# Shaping a minibinder against a VapC family toxin

The target is a VapC family toxin from an Actinomycetota type II toxin-antitoxin system, possibly a single domain of the protein.

Target sequence: MIGGRVLDSTAVRAIASGESEYAAALLAVATELGITLAVPATALEEAWRWSTPAERPWLELLAQASPVVVIDLDSVAARETGLLASDTGHPQTEPATAQSVAVALQRDWPVVTRYPDAVLLLSSKVRTETIP

The starting binder is a helical miniprotein of 91 residues: GARELIEFLRSMTEEAIRLAQALLESSRSDPEARERIREFLRRHDMDALREEAERLIEENRGDPELAGRIYANYARAFFLYQVLLRLLARQ

A model of the two together, with the target as the first chain:
Amino acid sequence: MIGGRVLDSTAVRAIASGESEYAAALLAVATELGITLAVPATALEEAWRWSTPAERPWLELLAQASPVVVIDLDSVAARETGLLASDTGHPQTEPATAQSVAVALQRDWPVVTRYPDAVLLLSSKVRTETIP
Amino acid sequence: GARELIEFLRSMTEEAIRLAQALLESSRSDPEARERIREFLRRHDMDALREEAERLIEENRGDPELAGRIYANYARAFFLYQVLLRLLARQ
Repeated sequence: MIGGRVLDSTAVRAIASGESEYAAALLAVATELGITLAVPATALEEAWRWSTPAERPWLELLAQASPVVVIDLDSVAARETGLLASDTGHPQTEPATAQSVAVALQRDWPVVTRYPDAVLLLSSKVRTETIP
Repeated sequence: GARELIEFLRSMTEEAIRLAQALLESSRSDPEARERIREFLRRHDMDALREEAERLIEENRGDPELAGRIYANYARAFFLYQVLLRLLARQ
């Protein structure tokens, strides 16, 4: 295992839409090299909420892929996620963004995102990889 | 050429999705659904498809939109091939 990436909801949707060459490359490289793609459950929920019919089979199958680990929002994760948003002064932050940052801090992995500013608002220490 | 490979990879991707969904609906235990996946995996040589995609991408460096489409479609087919392998490995 070489390391990993955290996927926020925008990254999950970029993979599912098929419209992002960057997201397709990430998926292939992670699959081939065993790079873990951590998907917070809240990021997956948000991707489903906004999904098109064409995206839905991909969302279903993404969780079946070998490099993908869905990170549940259990009571410990819920506390850590909620306190991150509260303690940084941003309690209105979407759960998917907050859990993505929380997981990234825990694993010391970058967040793959279309909106790095939203991630960095919650932590200046988290690395981001921007989807073009 | 490139457009033919893209169409083949899209069709392959659609079939892989249907096979995966059929197995998941059967709770992963249906021997006919599992055999259809094995047949699909045997029918597709991912090393050969990678080599063909790489060649066509190089030939089309002057058209980055087309080269990107070749790669994206290959990557998605490769991903689903690996999903099918994993589904067969789990009970």

The site spans two mostly helical stretches of the target, G18 to E32 and P57 to S66, with nonpolar side chains set among glutamates. All structures and outcomes here are computed, not measured, so real binding may differ.

Each step makes substitutions in the best design so far, initially the starting binder. Residues belong to the binder unless marked as the target's.

## The helix 1 and helix 4 face

Q: Is the R50I+A75L+L80H variant predicted to be a stronger binder?

A: No, a far weaker one, with no reliable placement on the target. Beforehand, R50 forms a salt bridge with target E32, A75 sits against target A24, and L80 against target W58. Lost charge, added bulk and a polar ring in a greasy contact could each be responsible.

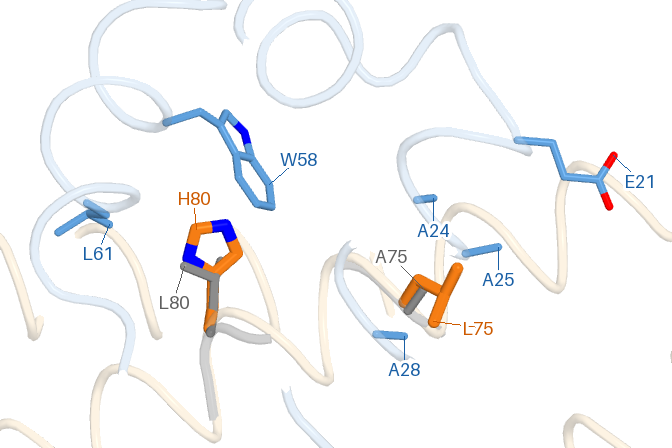
L80H and A75L are laid onto the earlier pose near target A24, W58 and L61, with old side chains gray, new ones orange and target residues blue. Here and below, any dashes link polar atoms that lie close in one sampled model; the text goes by what most predictions agree on, which may be fewer bonds.

Q: How should Q21N+F79M be ranked against the best design so far?

A: Far below it in predicted binding, and its pose is uncertain. Asparagine may be too short for Q21's hydrogen bond to target E60. Methionine may poorly replace the F79 ring, which lies among target L27, W58, L62 and A65.

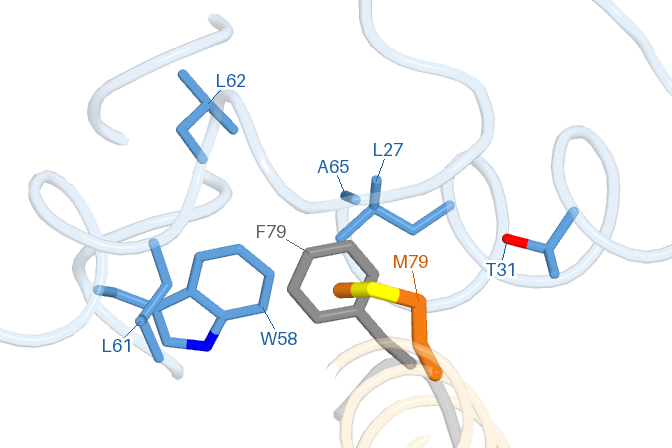
F79M is shown with target L27, W58, L62 and A65.

Q: Does R28K+R76E+F79W represent an improvement in binding?

A: No, a large predicted regression, without a trustworthy pose. In the starting design, R28 hydrogen-bonds to target Q64 and R76 to the backbone of target I15. Glutamate cannot donate that backbone bond, and tryptophan may overfill the space around F79.

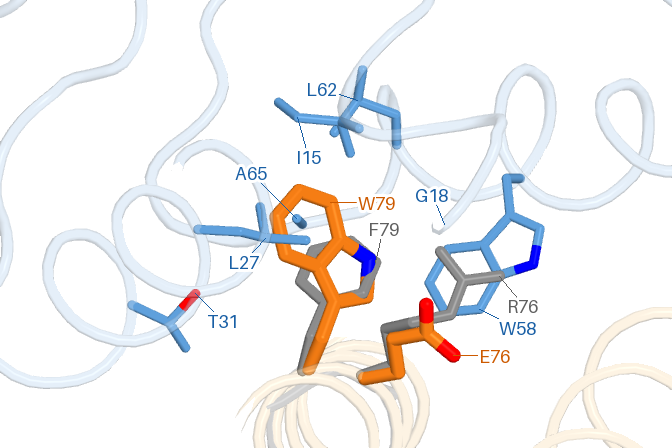
F79W and R76E are laid onto the earlier pose near target I15, G18, L27 and W58.

Q: Would I17V+L24F+F78I be a step backward?

A: Yes, predicted binding worsens sharply, and no dependable complex emerges. All three reshape nonpolar contacts: I17 on target P57, W58 and L61, L24 on target Q64, and F78 on target A28, T31 and E32. Staying hydrophobic is apparently not enough.

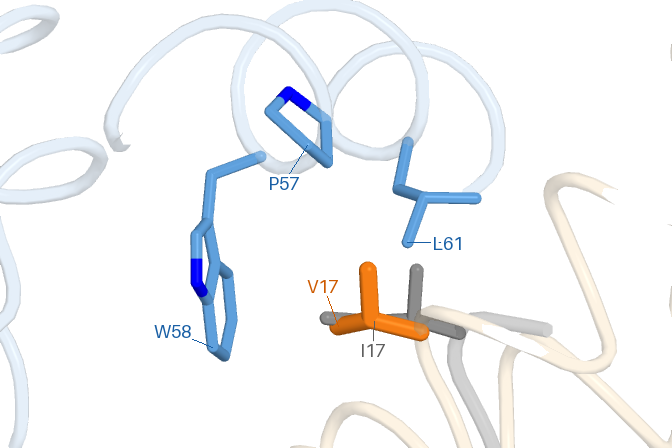
I17V is shown with target P57, W58 and L61.

Q: Is predicted binding lower or higher after Q21M+R50K?

A: Higher. Position 21 trades its hydrogen bond to target E60 for packing against target P57, E60 and L61, while K50 preserves the salt bridge to target E32. R76 loses its bond to the target I15 backbone. Methionine's flexible, nonpolar chain plausibly suits this patch, though neither substitution is tested alone. Both are carried forward.

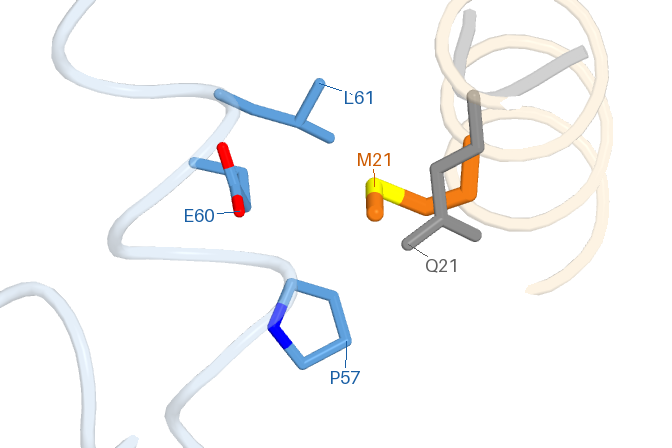
Q21M is shown with target P57, E60 and L61.

## Along helix 4

Q: Does A72R+R76K+F78Y make this a better binder?

A: No, it is predicted to be much worse. A72 rests on target E21, and R72 adds a salt bridge there and a hydrogen bond to the target G18 backbone. K76 bonds to that backbone too, but gives up arginine's contact with target A24. Y78 keeps phenylalanine's partners, while I17 leaves target P57. The contacts do not explain so large a drop.

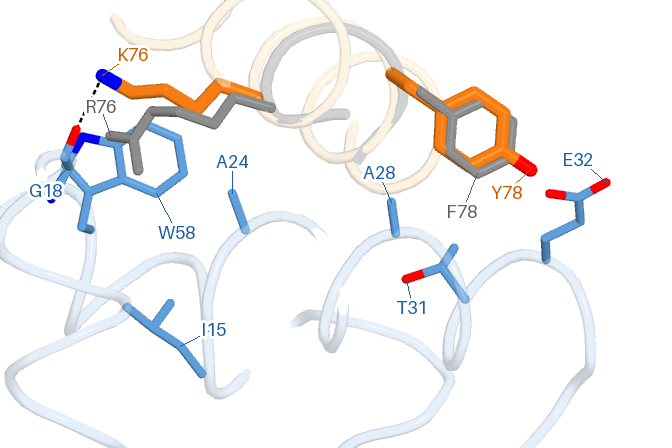
R76K and F78Y are shown with target G18, A24, A28, T31, E32 and W58.

Q: Is F78M+F79I+V83T expected to bind more strongly?

A: No, much more weakly. M78 loses target E32, I79 exchanges target W58 and A65 for A28, and T83 moves from target A65 to Q64. T13, I17 and Q82 also shed contacts. Removing both rings and adding a hydroxyl probably loosens the nonpolar center of the interface.

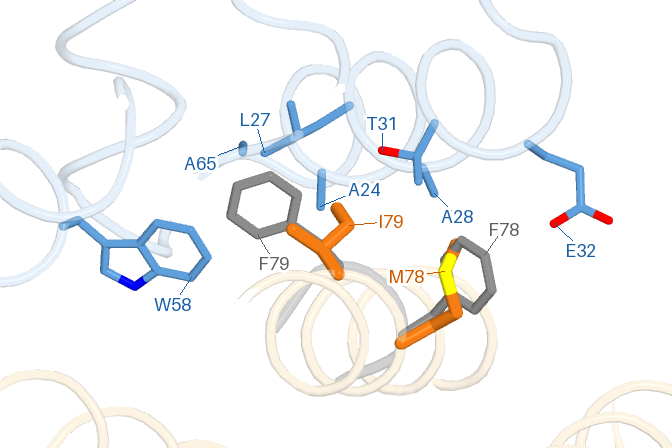
F79I and F78M are shown with target L27, A28, T31, E32, W58 and A65.

Q: Where does R69G+F78L+R90M rank against the best design so far?

A: Well below it in the prediction. G69 gains a backbone hydrogen bond to target E21, which arginine only brushes, but M90 cannot keep R90's bond to target Q64. L78 merely grazes target E32, suggesting that leucine cannot cover the surface spanned by phenylalanine.

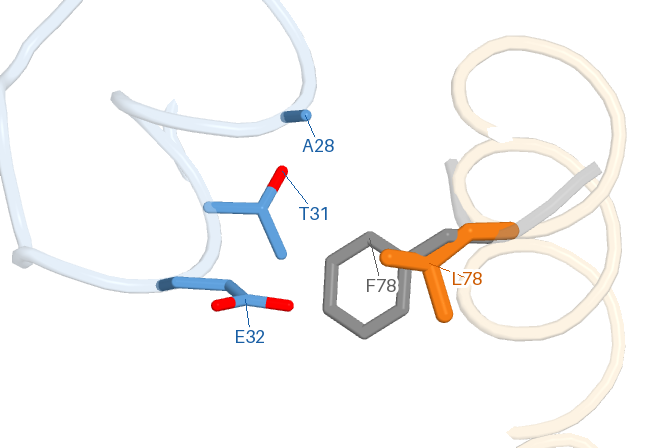
F78L is shown with target A28, T31 and E32.

Q: Does G68H+V83F improve binding to the target?

A: No, the model shows a regression. H68 turns a faint contact with target E21 into a hydrogen bond, and F83 extends from target A65 to L61 and Q64. R76 regains the target I15 backbone but leaves target A24, M21 leaves target P57, and the K50 salt bridge breaks. The added bulk may gain local contacts at the expense of fit elsewhere.

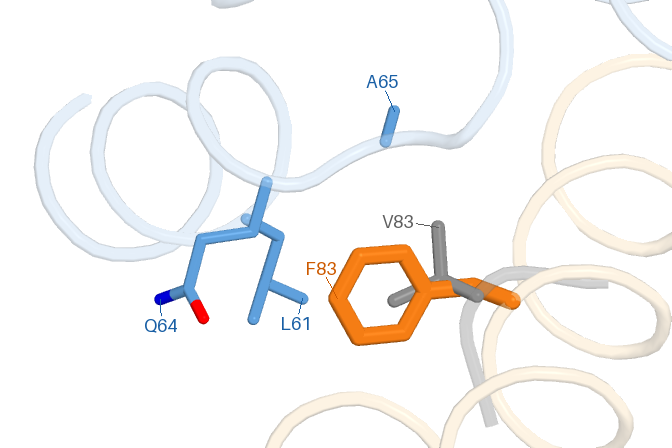
V83F is shown with target L61, Q64 and A65.

Q: Would R69E+V83L set this binder back?

A: No, in predicted binding it is more like standing still. L83 adds target L61 and Q64 to valine's contact with target A65. Position 69 only skims target E21 with either charge, which may be why the reversal is tolerated. Neither substitution is kept.

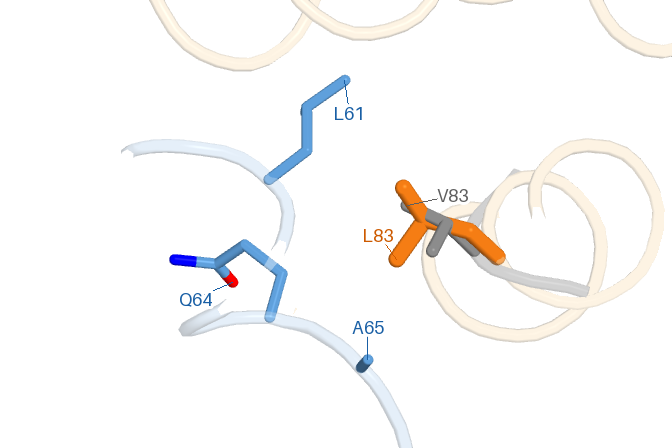
V83L is shown with target L61, Q64 and A65.

## Around the target's E21 and Q64

Q: Is modelled binding lower or higher after L24K+R69K+A75L?

A: Much lower, and the binder shifts on the target. K24 nearly loses leucine's contact with target Q64, while L75 reaches target A25 as well as A24. K69 and R10 form salt bridges with target E19, but A20 and M21 come off target L61. A75L also appears in step 1, so this spot may need a small side chain.

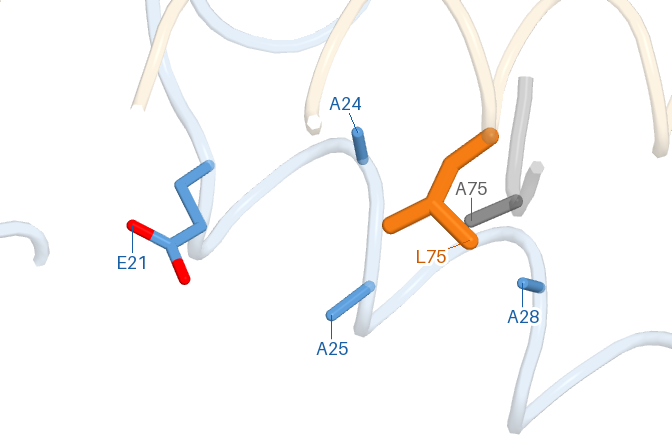
A75L is shown with target E21, A24, A25 and A28.

Q: Does L24T+A72Y make for a better binder?

A: No, a far worse one by prediction, and the model cannot place it with confidence. Threonine offers less nonpolar surface than leucine to target Q64, and tyrosine may crowd target E21 where alanine fits.

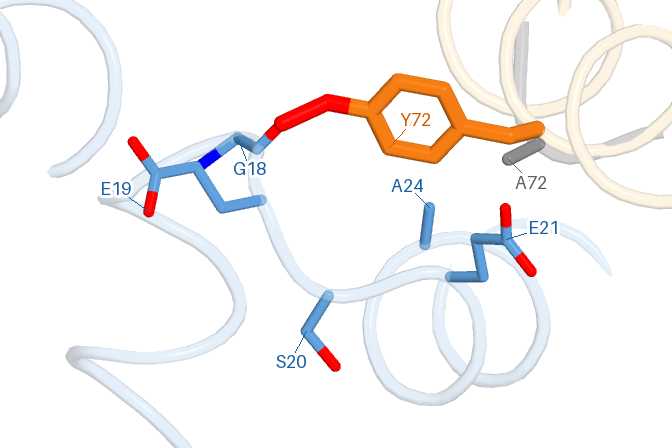
A72Y is shown with target G18, E19, S20, E21 and A24.

Q: Is L24V+G68H a stronger binder in the model?

A: No, it is weaker. The shorter V24 contacts target E60 instead of Q64, and H68 presses against target E21, which glycine hardly reaches. G68H also accompanies the decline in step 9, making it a suspect, though it is never isolated.

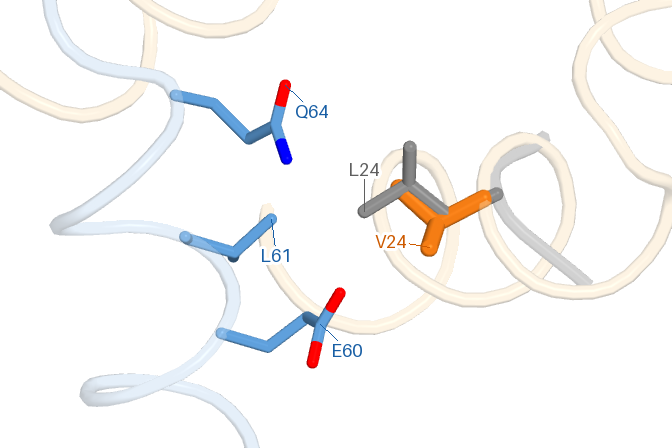
L24V is shown with target E60, L61 and Q64.

## Around the target's W58 and L61

Q: How does I17F+R28T+E65D compare with the best design so far?

A: It ranks far below in predicted binding, with its position unresolved. In the best design so far, R28 and E65 lie at the fringe, near target Q64 and E21 respectively, whereas I17 sits against target P57 and W58. An oversized ring at 17 is therefore a plausible cause.

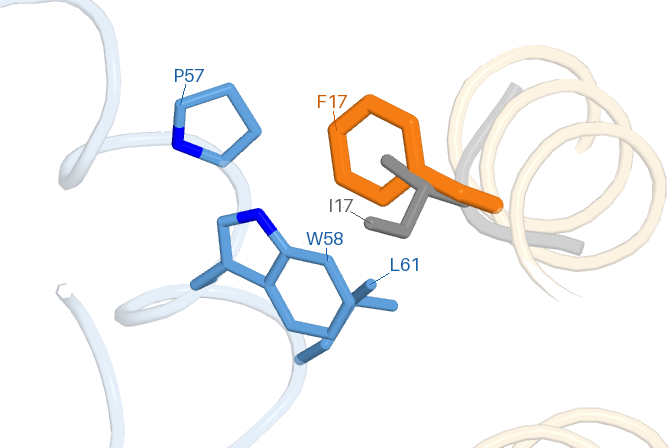
I17F is shown with target P57, W58 and L61.

Q: Does R76N+V83L represent an improvement?

A: No, a steep predicted decline. N76 keeps target W58 but loses target A24, and L83 contacts target L61 and Q64 instead of A65. Since V83L is tolerated alongside R69E in step 10, suspicion falls on R76N, which lacks arginine's reach and charge.

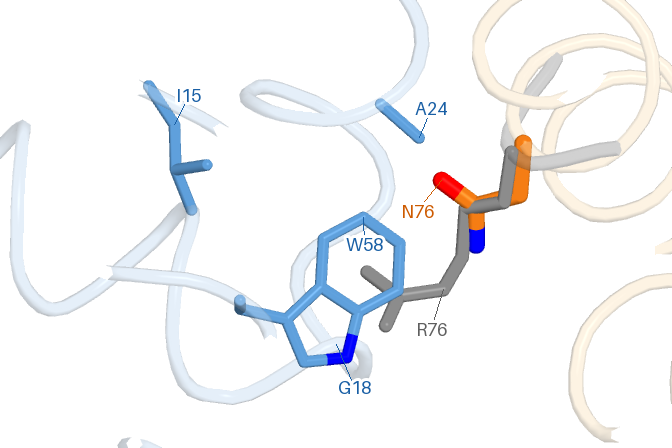
R76N is shown with target I15, G18, A24 and W58.

Q: Would M21F+L87F be a step backward?

A: Yes, a large one in predicted binding. F21 retains methionine's partners, but F87 only brushes target Q64, where leucine fits closely. R76 recovers the target I15 backbone, yet T13, R76 and R86 lose contact with target W58, A24 and A65 respectively. The rigid rings may keep the helices from seating well.

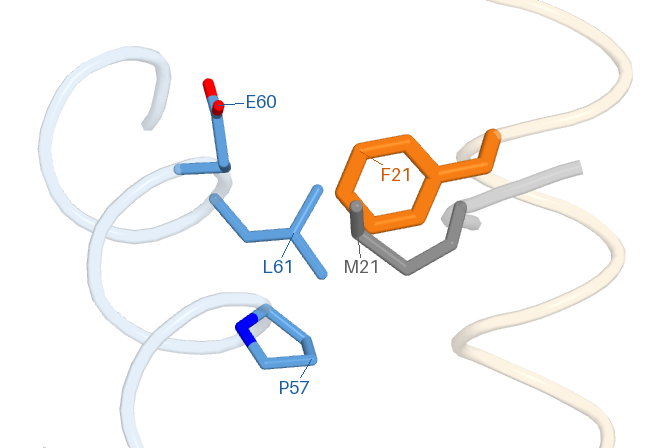
M21F is shown with target P57, E60 and L61.

Q: Is binding expected to be lower or higher after I17Y+L24M+E65N?

A: Far lower, with no convincing pose. The substitutions alter L24's packing against target Q64 and E65's faint contact with target E21. As in step 14, an aromatic ring replaces I17, and it may not fit beside target P57 and W58.

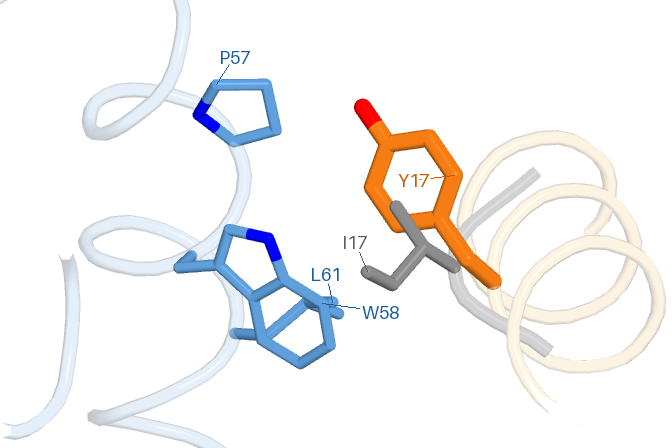
I17Y is shown with target P57, W58 and L61.

Q: Does L24I+F78R+L80Q make this binder better?

A: No, much worse in the prediction, which settles on no firm arrangement. Isoleucine changes the shape facing target Q64. R78 and Q80 put charged and polar groups where nonpolar side chains cover target A28 and W58, probably costing water contacts that the interface cannot replace.

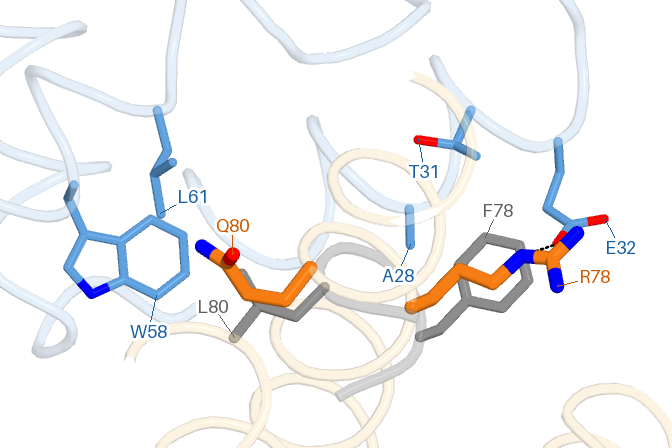
F78R and L80Q are shown with target A28, T31, E32, W58 and L61.

Q: Is A20G+S27G+E35R predicted to be a stronger binder?

A: Yes, stronger. Losing its methyl group leaves position 20 only grazing target L61, and positions 27 and 35 make no steady target contact before or after. R76, however, gains packing and a backbone hydrogen bond with target E19. A subtle resettling of the helices is possible, but the contacts do not reveal which substitution matters. All three are kept.

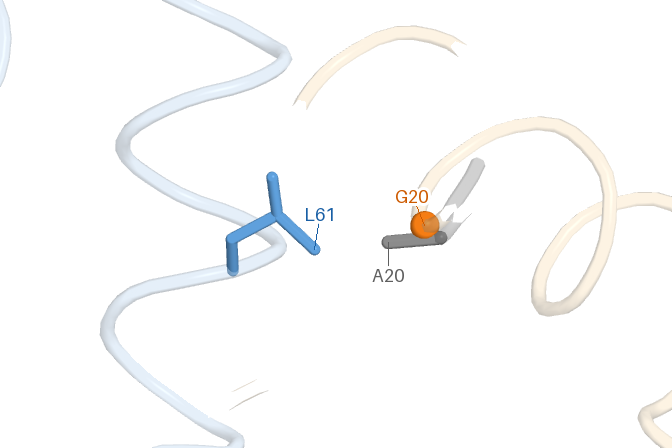
A20G is shown with target L61.

## What the target asks of a binder

The best design overall carries A20G+Q21M+S27G+E35R+R50K. It has a confidently modelled interface and is predicted to bind far better than the start.

Final sequence: GARELIEFLRSMTEEAIRLGMALLESGRSDPEARRRIREFLRRHDMDALKEEAERLIEENRGDPELAGRIYANYARAFFLYQVLLRLLARQ

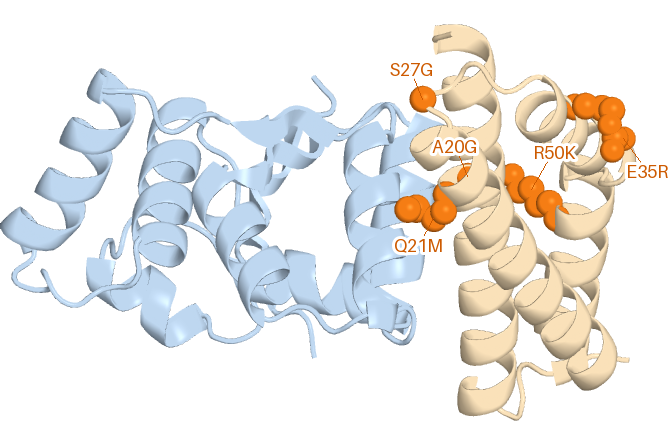
The whole final complex shows the target in pale blue, the binder in pale orange and side chains that differ from the start as orange spheres.

The predictions favor a closely fitted nonpolar center, although substitutions made in groups leave each position's role an inference. On helix 4, F78 covers target A28, T31 and E32, F79 sits among target L27, W58, L62 and A65, and L80 meets target W58 and L61. On helix 1, aliphatic I17 and flexible M21 cover target P57 and L61. L24 and L87 rest against target Q64, and position 83 accepts valine or leucine.

Around that center, the predictions favor small residues at 68, 72 and 75, facing target E21 and A24. They also favor a positive residue at 50 for target E32, and arginine at 76, which reaches the target backbone from G18 to S20 while lying against target W58.

The changes they disfavor include replacing either central phenylalanine, putting polar groups at 80, and adding rings at 17, 21, 83 or 87. Extra hydrogen bonds or salt bridges at the rim do not raise predicted binding in the variants that also lose central packing.